The target is an acyl carrier protein from Actinomycetes.

Target sequence: MSERVPTSTRDEVRQRILDWLGEELGDPHITGADNFLELGGHSMMAIELKTRIAREYGLSIGLADLFQRSISVAVARAEDGKATV

Starting nanobody, numbered sequentially rather than by an antibody scheme: QVQLQESGGGLVQAGGSLRLSCAASGRTSSLNIMGWFRQAPGKEREFVAAVRSIKDRTYYADSVKGRFTISRDNAKNTVFLQMNSLKPEDTAVYYCAGQERGGNLRKAESYDYWGKGTQVTVSS

The predicted pose of the binder on its target:
Amino acid sequence: MSERVPTSTRDEVRQRILDWLGEELGDPHITGADNFLELGGHSMMAIELKTRIAREYGLSIGLADLFQRSISVAVARAEDGKATV
Amino acid sequence: QVQLQESGGGLVQAGGSLRLSCAASGRTSSLNIMGWFRQAPGKEREFVAAVRSIKDRTYYADSVKGRFTISRDNAKNTVFLQMNSLKPEDTAVYYCAGQERGGNLRKAESYDYWGKGTQVTVSS
């Protein structure tokens, strides 16, 4: 976790992800406590999500974290400064 | 493979109730979501209700919210649709569906397994 990206930005990223997943999965009840794969997310969606967050916020969400942890934990563990396009 | 079999359809007067059942057999542990869709003559198949296996979260189309209740008996891999306050507009073939590979729970194309359907007819 990089201390260069403020907590308020990570809160914003979390909400951005929840909004995107709600739309993509047809599920308005998604929370940060949910796991991406258990909600019906798949690898192509995960790659797109990782790419967008890196471009928009400068955070690199680990795919392993996204698959294995809650959305909130995956965002909290994301590394600063890794923009991949 | 998963097989889905609906039952409980029939003819009922407006304002009445019906309870549909969907029995799943085969590799049912692979299903993340089970749901109901319906198709009236001359119309596209539309989402009715779904339940996630995780935490038993439920979802409804706006047109049925407050009147229909979806539930699940995990011990028997059976999903139920309790339909109350039925209207003639609810007349349709009702299909049970199961989602294995993920995707939008409200879109029929995201569901991998389908039952043969059961007719529900609501007379005025």

All structures and binding outcomes here are computed predictions, untested by experiment.

Q: In the binder's CDR3, G103 forms a backbone hydrogen bond with target G40, while L105 forms one with target L25 and rests against G26 and D27. Is the prediction a gain, a loss or no change from G103Y with L105Y?

A: A large loss, so the starting design remains the incumbent, the best so far. No reliable pose emerges. Bulky rings may keep the loop from bringing its backbone close to the target, though either substitution could be responsible.

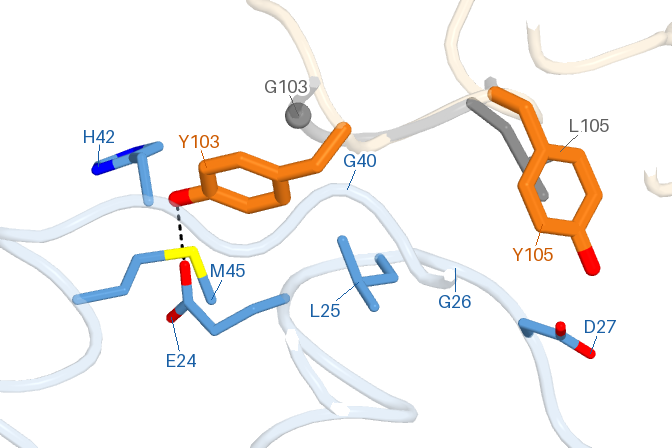
G103Y and L105Y near target L25, G26, D27 and G40, with old side chains gray, new ones orange and target residues blue. These views use one predicted model apiece and draw its polar contacts as dashes; the description keeps to bonds found in a majority of the models.

Q: Binder R57, in CDR2, forms a salt bridge with target D34. Suppose someone swaps in R57L. Is that a predicted upgrade for binding?

A: No, a steep downgrade. L57 makes no lasting contact with the target. Leucine is shorter and uncharged, so losing the pairing with D34 is the likely cause.

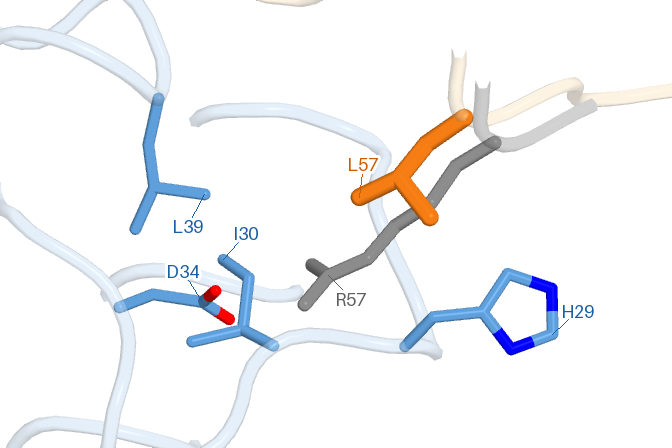
R57L with target H29, I30, D34 and L39.

Q: Binder R101, in CDR3, only grazes target H42. Does R101Y make this a better binder in the prediction?

A: No, a worse one. Y101 just brushes target G40 and H42. The backbone bond to G40 passes from binder G103 to G102, and binder N104 gains one with target E24. These shifts do not clearly explain the decline.

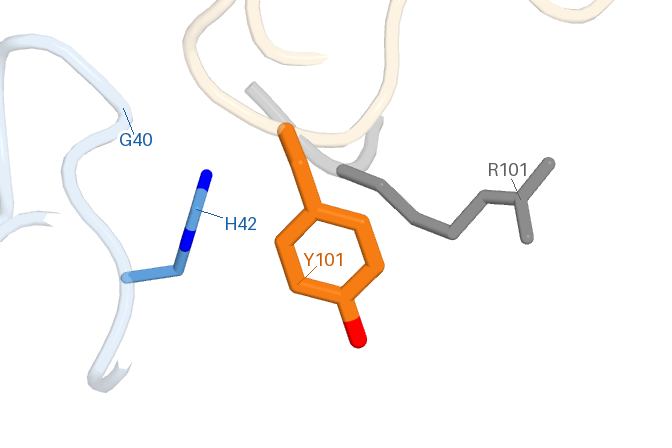
R101Y beside target G40 and H42.

Q: Binder G103 bonds to target G40, backbone to backbone. If G103T is introduced alone, what happens to predicted binding?

A: It drops sharply, and the binder has no dependable placement. Glycine permits tight approaches and backbone angles that branched threonine cannot easily match, and this loop probably needs that freedom.

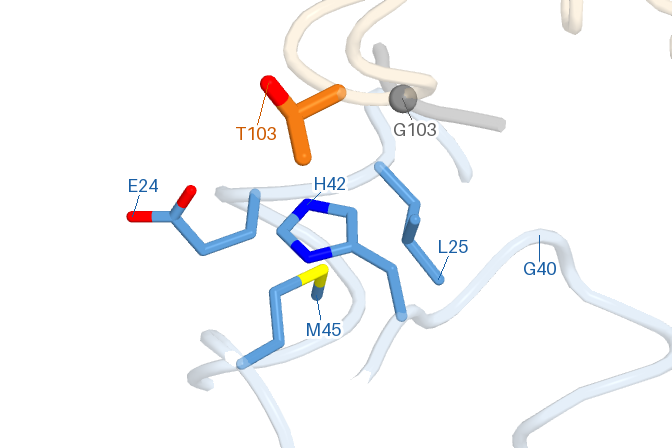
G103T near target E24, L25, G40, H42 and M45.

Q: Binder Y59, in CDR2, hydrogen-bonds to target D27 and lies against D27 and H29. Binder L105 holds the backbone of target L25 and leans on G26 and D27. Is the predicted effect of Y59N with L105G on affinity enhancing, neutral or detrimental?

A: Strongly detrimental, with no trustworthy pose. Both substitutions remove side-chain surface around target D27, which plausibly matters, but their effects cannot be separated.

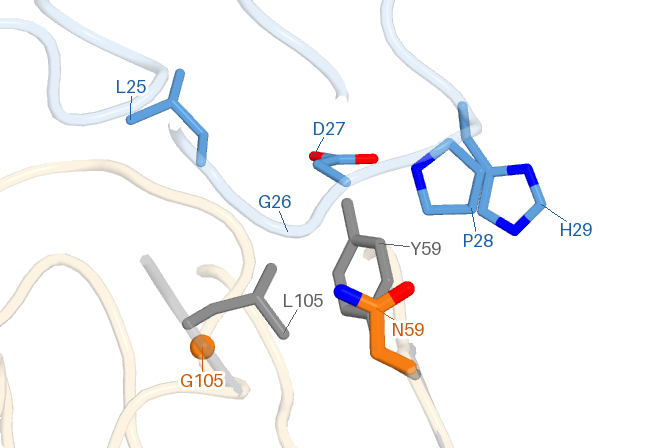
Y59N and L105G, overlaid on the earlier design's pose, with target L25 through H29.

Q: Binder N32, in CDR1, has no stable contact with the target. Gain, loss or no change in predicted binding from N32K?

A: Gain, and this variant becomes the incumbent. K32 hydrogen-bonds to the backbone of target L37. Lysine's length probably bridges a gap that asparagine cannot, and its positive charge should suit this acidic surface.

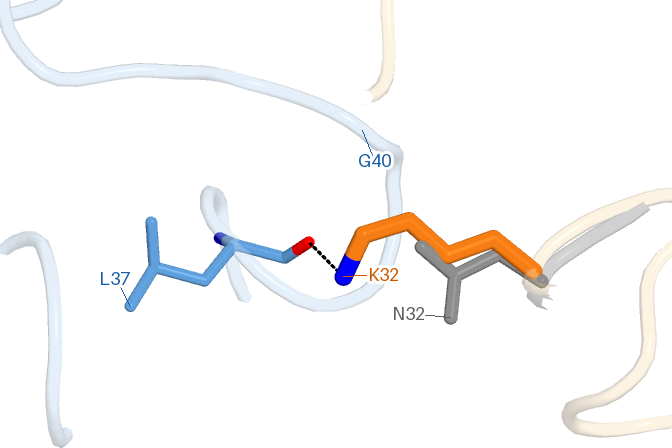
N32K with target L37 and G40.

Q: Binder R52, in CDR2, forms a salt bridge with target D27, hydrogen-bonds to the backbone of L39 and packs against that residue. Binder G102, in CDR3, lightly touches target G40. Would swapping in R52W and G102Y be a predicted upgrade?

A: No, a major downgrade, and the pose becomes uncertain. Tryptophan cannot supply arginine's charge, and tyrosine adds bulk to a flexible loop. Either or both may be at fault.

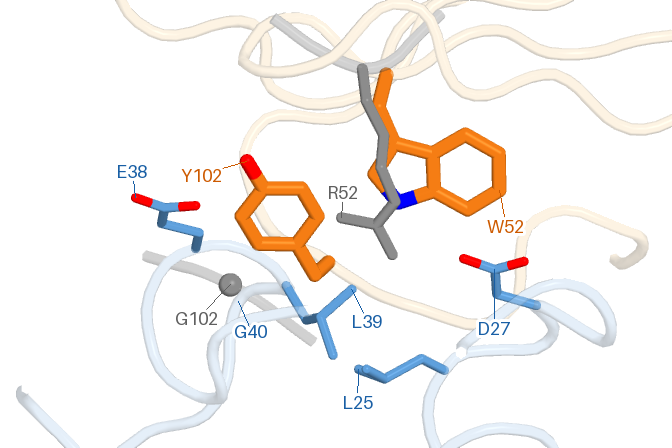
R52W and G102Y near target L25, D27, E38, L39 and G40.

Q: Binder R57 pairs with target D34, and binder Y59 engages target D27 and H29. Do R57Y and Y59T together make a better predicted binder?

A: No, a far worse one, without a convincing pose. Removing R57 is already costly in the R57L step, so that may suffice here. Threonine also probably falls short of the surface that Y59 covers.

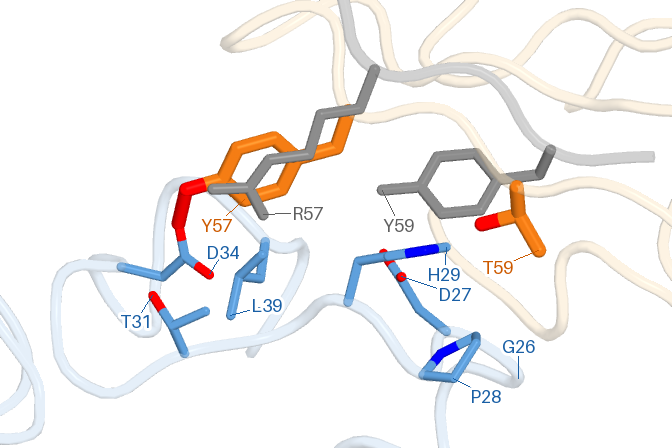
R57Y and Y59T near target D27, H29 and D34.

Q: Binder I54, in CDR2, skims target E38, while binder L105 bonds to the backbone of target L25 and sits against G26 and D27. What happens to predicted binding with I54L and L105K?

A: It decreases greatly, despite new contacts. L54 packs against target E38, which also gains a salt bridge from binder K55 and a bond to its backbone from binder R52. K105 keeps the L25 bond and adds hydrogen bonds to the backbones of target L25 and L39, but loses leucine's packing.

Meanwhile, R52 loses its salt bridge to target D27, and binder K32 lets go of target L37. A charged K105 may disturb the arrangement around D27, though I54L could contribute.

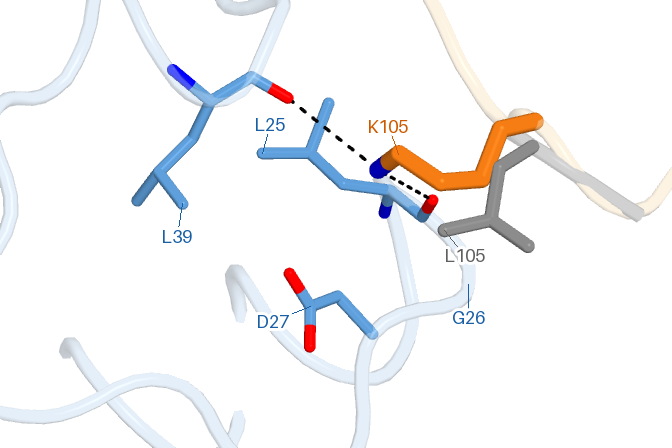
L105K with target L25, G26, D27 and L39.

Q: Binder S53 and K55, both in CDR2, have no persistent target contacts. How does S53L with K55Q classify for predicted affinity: enhancing, neutral or detrimental?

A: Enhancing, and both substitutions join the incumbent. L53 still makes no regular contact, while Q55 lightly touches target D34, E38 and L39. The bond to target G40 moves from binder G103 to G102, binder N104 now meets target E24 backbone to backbone, and binder K32 loses its L37 bond.

A similar CDR3 shift accompanies the loss with R101Y, so it is unlikely to explain the gain alone. CDR2 may settle better against the target, but neither substitution can be credited individually.

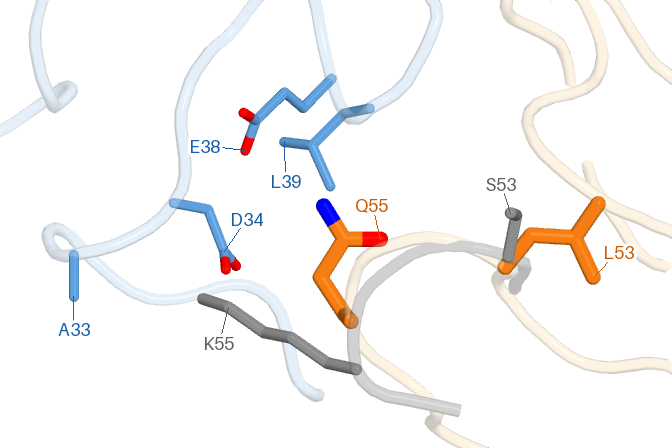
K55Q and S53L near target A33, D34, E38 and L39.

Q: Binder Y59 bonds to target D27 and covers H29. Binder N104, in CDR3, shares a backbone bond with target E24 and rests on L25. Does the prediction show gain, loss or no change from Y59H with N104R?

A: A heavy loss, with no well-defined pose. Histidine lacks the reach of tyrosine's hydroxyl, and arginine may be too large for position 104 despite the nearby acidic residues. The step cannot distinguish these explanations.

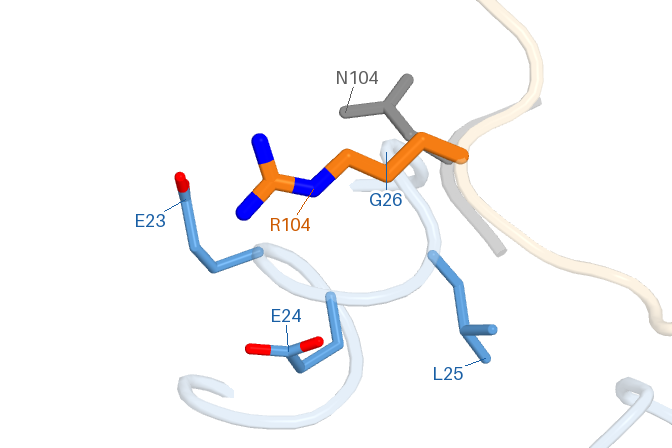
N104R beside target E23, E24, L25 and G26.

Q: Binder R52 links target D27, through a salt bridge, with target L39, through packing and a bond to its backbone. Suppose someone swaps in R52Y alone. Is an upgrade expected?

A: No, a severe downgrade, and the binder cannot be placed reliably. Tyrosine can pack and hydrogen-bond but has no positive charge. Together with the R52W step, this suggests that an aromatic ring cannot replace arginine's charge and flexible reach.

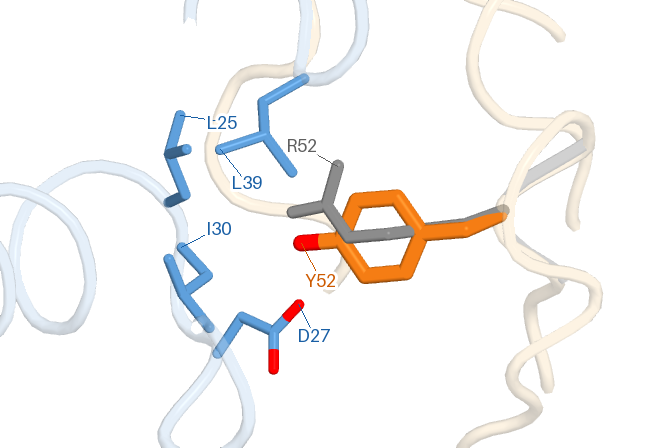
R52Y, superimposed on the earlier design's pose, with target L25, D27, I30 and L39.

Q: Binder S29, in CDR1, makes no consistent contact with the target. Does S29F improve the binder in the prediction?

A: No, it is about the same, and the incumbent stays. F29 does not engage the target either, which probably explains the indifference. Elsewhere, binder L105 gains packing on target G26, while binder G102 and N104 lose their backbone bonds to target G40 and E24.

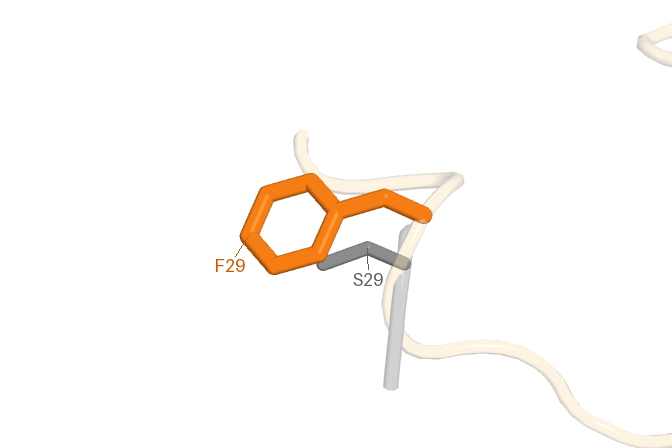
S29F, with no target residue near enough to be drawn.

Q: In the binder's CDR3, R106 now only brushes target G26, and S110 has no sustained contact. If R106L and S110G go in, what happens to predicted binding?

A: It increases, and both are carried into the incumbent. L106 still just grazes G26, and G110 has no stable contact, but binder R101 now hydrogen-bonds to and packs against target H42. The benefit may be indirect, through a change in loop shape, and cannot be assigned to either substitution.

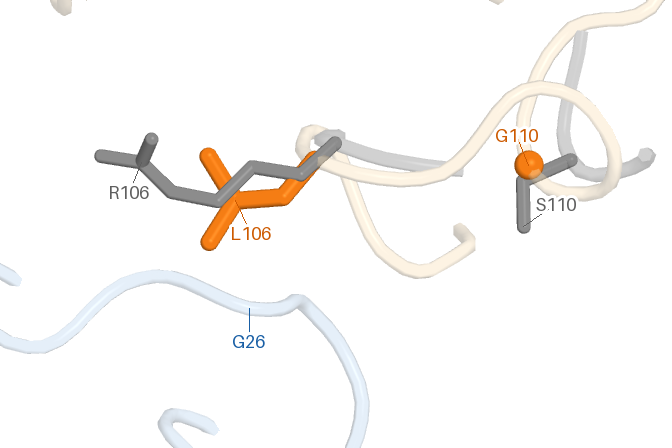
R106L and S110G, shown with target G26.

Q: Binder G102 has a backbone bond to target G40, and binder L106 sits just within reach of target G26. Is G102W with L106A predicted to be enhancing, neutral or detrimental for affinity?

A: Detrimental. W102 packs broadly against target L21, E24, L25, F36, G40, G41 and M45, but the G40 backbone bond disappears, and A106 loses touch with the target. Binder R52 also loses its bond to target L39, and binder R101 releases target H42. The ring may find a hydrophobic patch at the cost of displacing its neighbors, although L106A could share the blame.

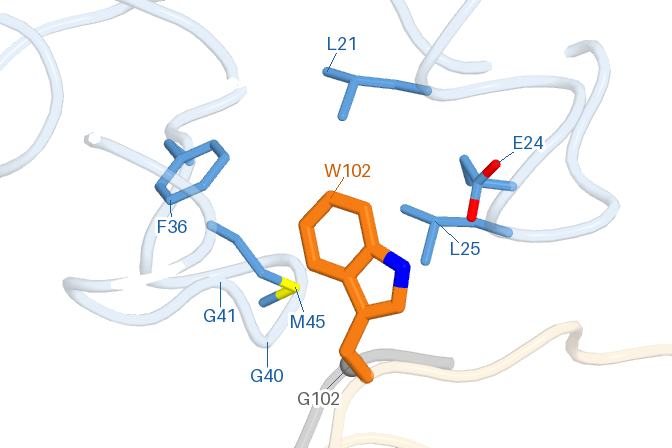
G102W among target L21, E24, L25, F36, G40, G41 and M45.

Q: Binder Y59 still hydrogen-bonds to target D27 and packs on D27 and H29, while binder G103 now only skims target E24 and L25. Gain, loss or no change in predicted binding from Y59L with G103A?

A: A large loss. L59 rests on target P28 instead, A103 grazes target L25, and binder L106 gains packing on target G26. Leucine cannot provide tyrosine's hydrogen bond, and even alanine may restrict the loop at 103. Either could account for the result.

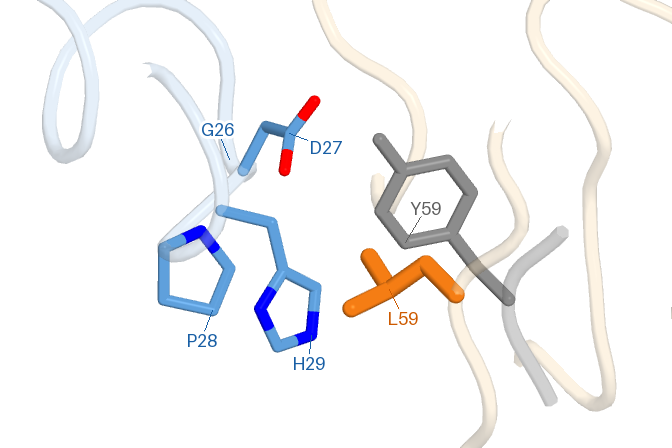
Y59L with target G26, D27, P28 and H29.

The best design overall carries N32K, S53L, K55Q, R106L and S110G. Its modelled interface is confident, and it is predicted to bind far better than the start.

Final sequence: QVQLQESGGGLVQAGGSLRLSCAASGRTSSLKIMGWFRQAPGKEREFVAAVRLIQDRTYYADSVKGRFTISRDNAKNTVFLQMNSLKPEDTAVYYCAGQERGGNLLKAEGYDYWGKGTQVTVSS

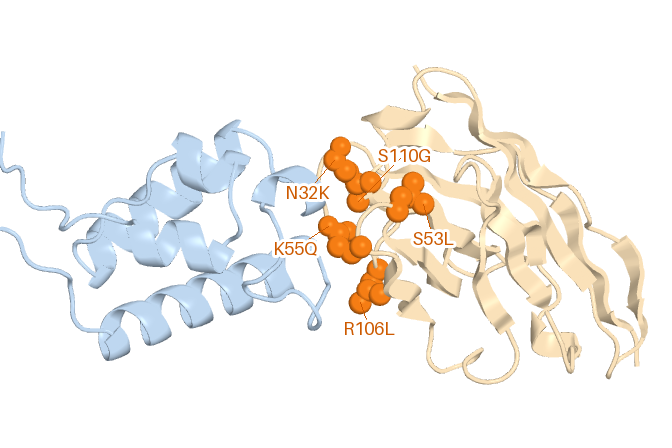
The final complex, with the target pale blue, the binder pale orange and side chains that differ from the start as orange spheres.

For this target, the predictions favor a CDR2 that meets the acidic loop residues with arginines: R52 for target D27 and the L39 backbone, and R57 for target D34. Replacing either alone is very costly. They also favor Y59, with its hydroxyl on target D27 and its ring against H29, although it is only ever replaced alongside another residue.

In the binder's CDR3, they favor a flexible stretch that bonds backbone to backbone: G102 with target G40, N104 with E24 and L105 with L25. Position 103 fares best as glycine, leucine at 105 supplies packing on target D27, and arginine at 101 reaches target H42.

The gains come from positions with little or no contact before substitution. In the final model, binder K32 packs against target E38 and G40, and binder Q55 hydrogen-bonds to the backbone of E38, on which binder I54 also rests. The predictions favor refining such edges while avoiding aromatics at binder position 52, loss of the charge at 57, bulk at 102 or 103, and new contacts that come at the expense of the hold on target D27 and L39.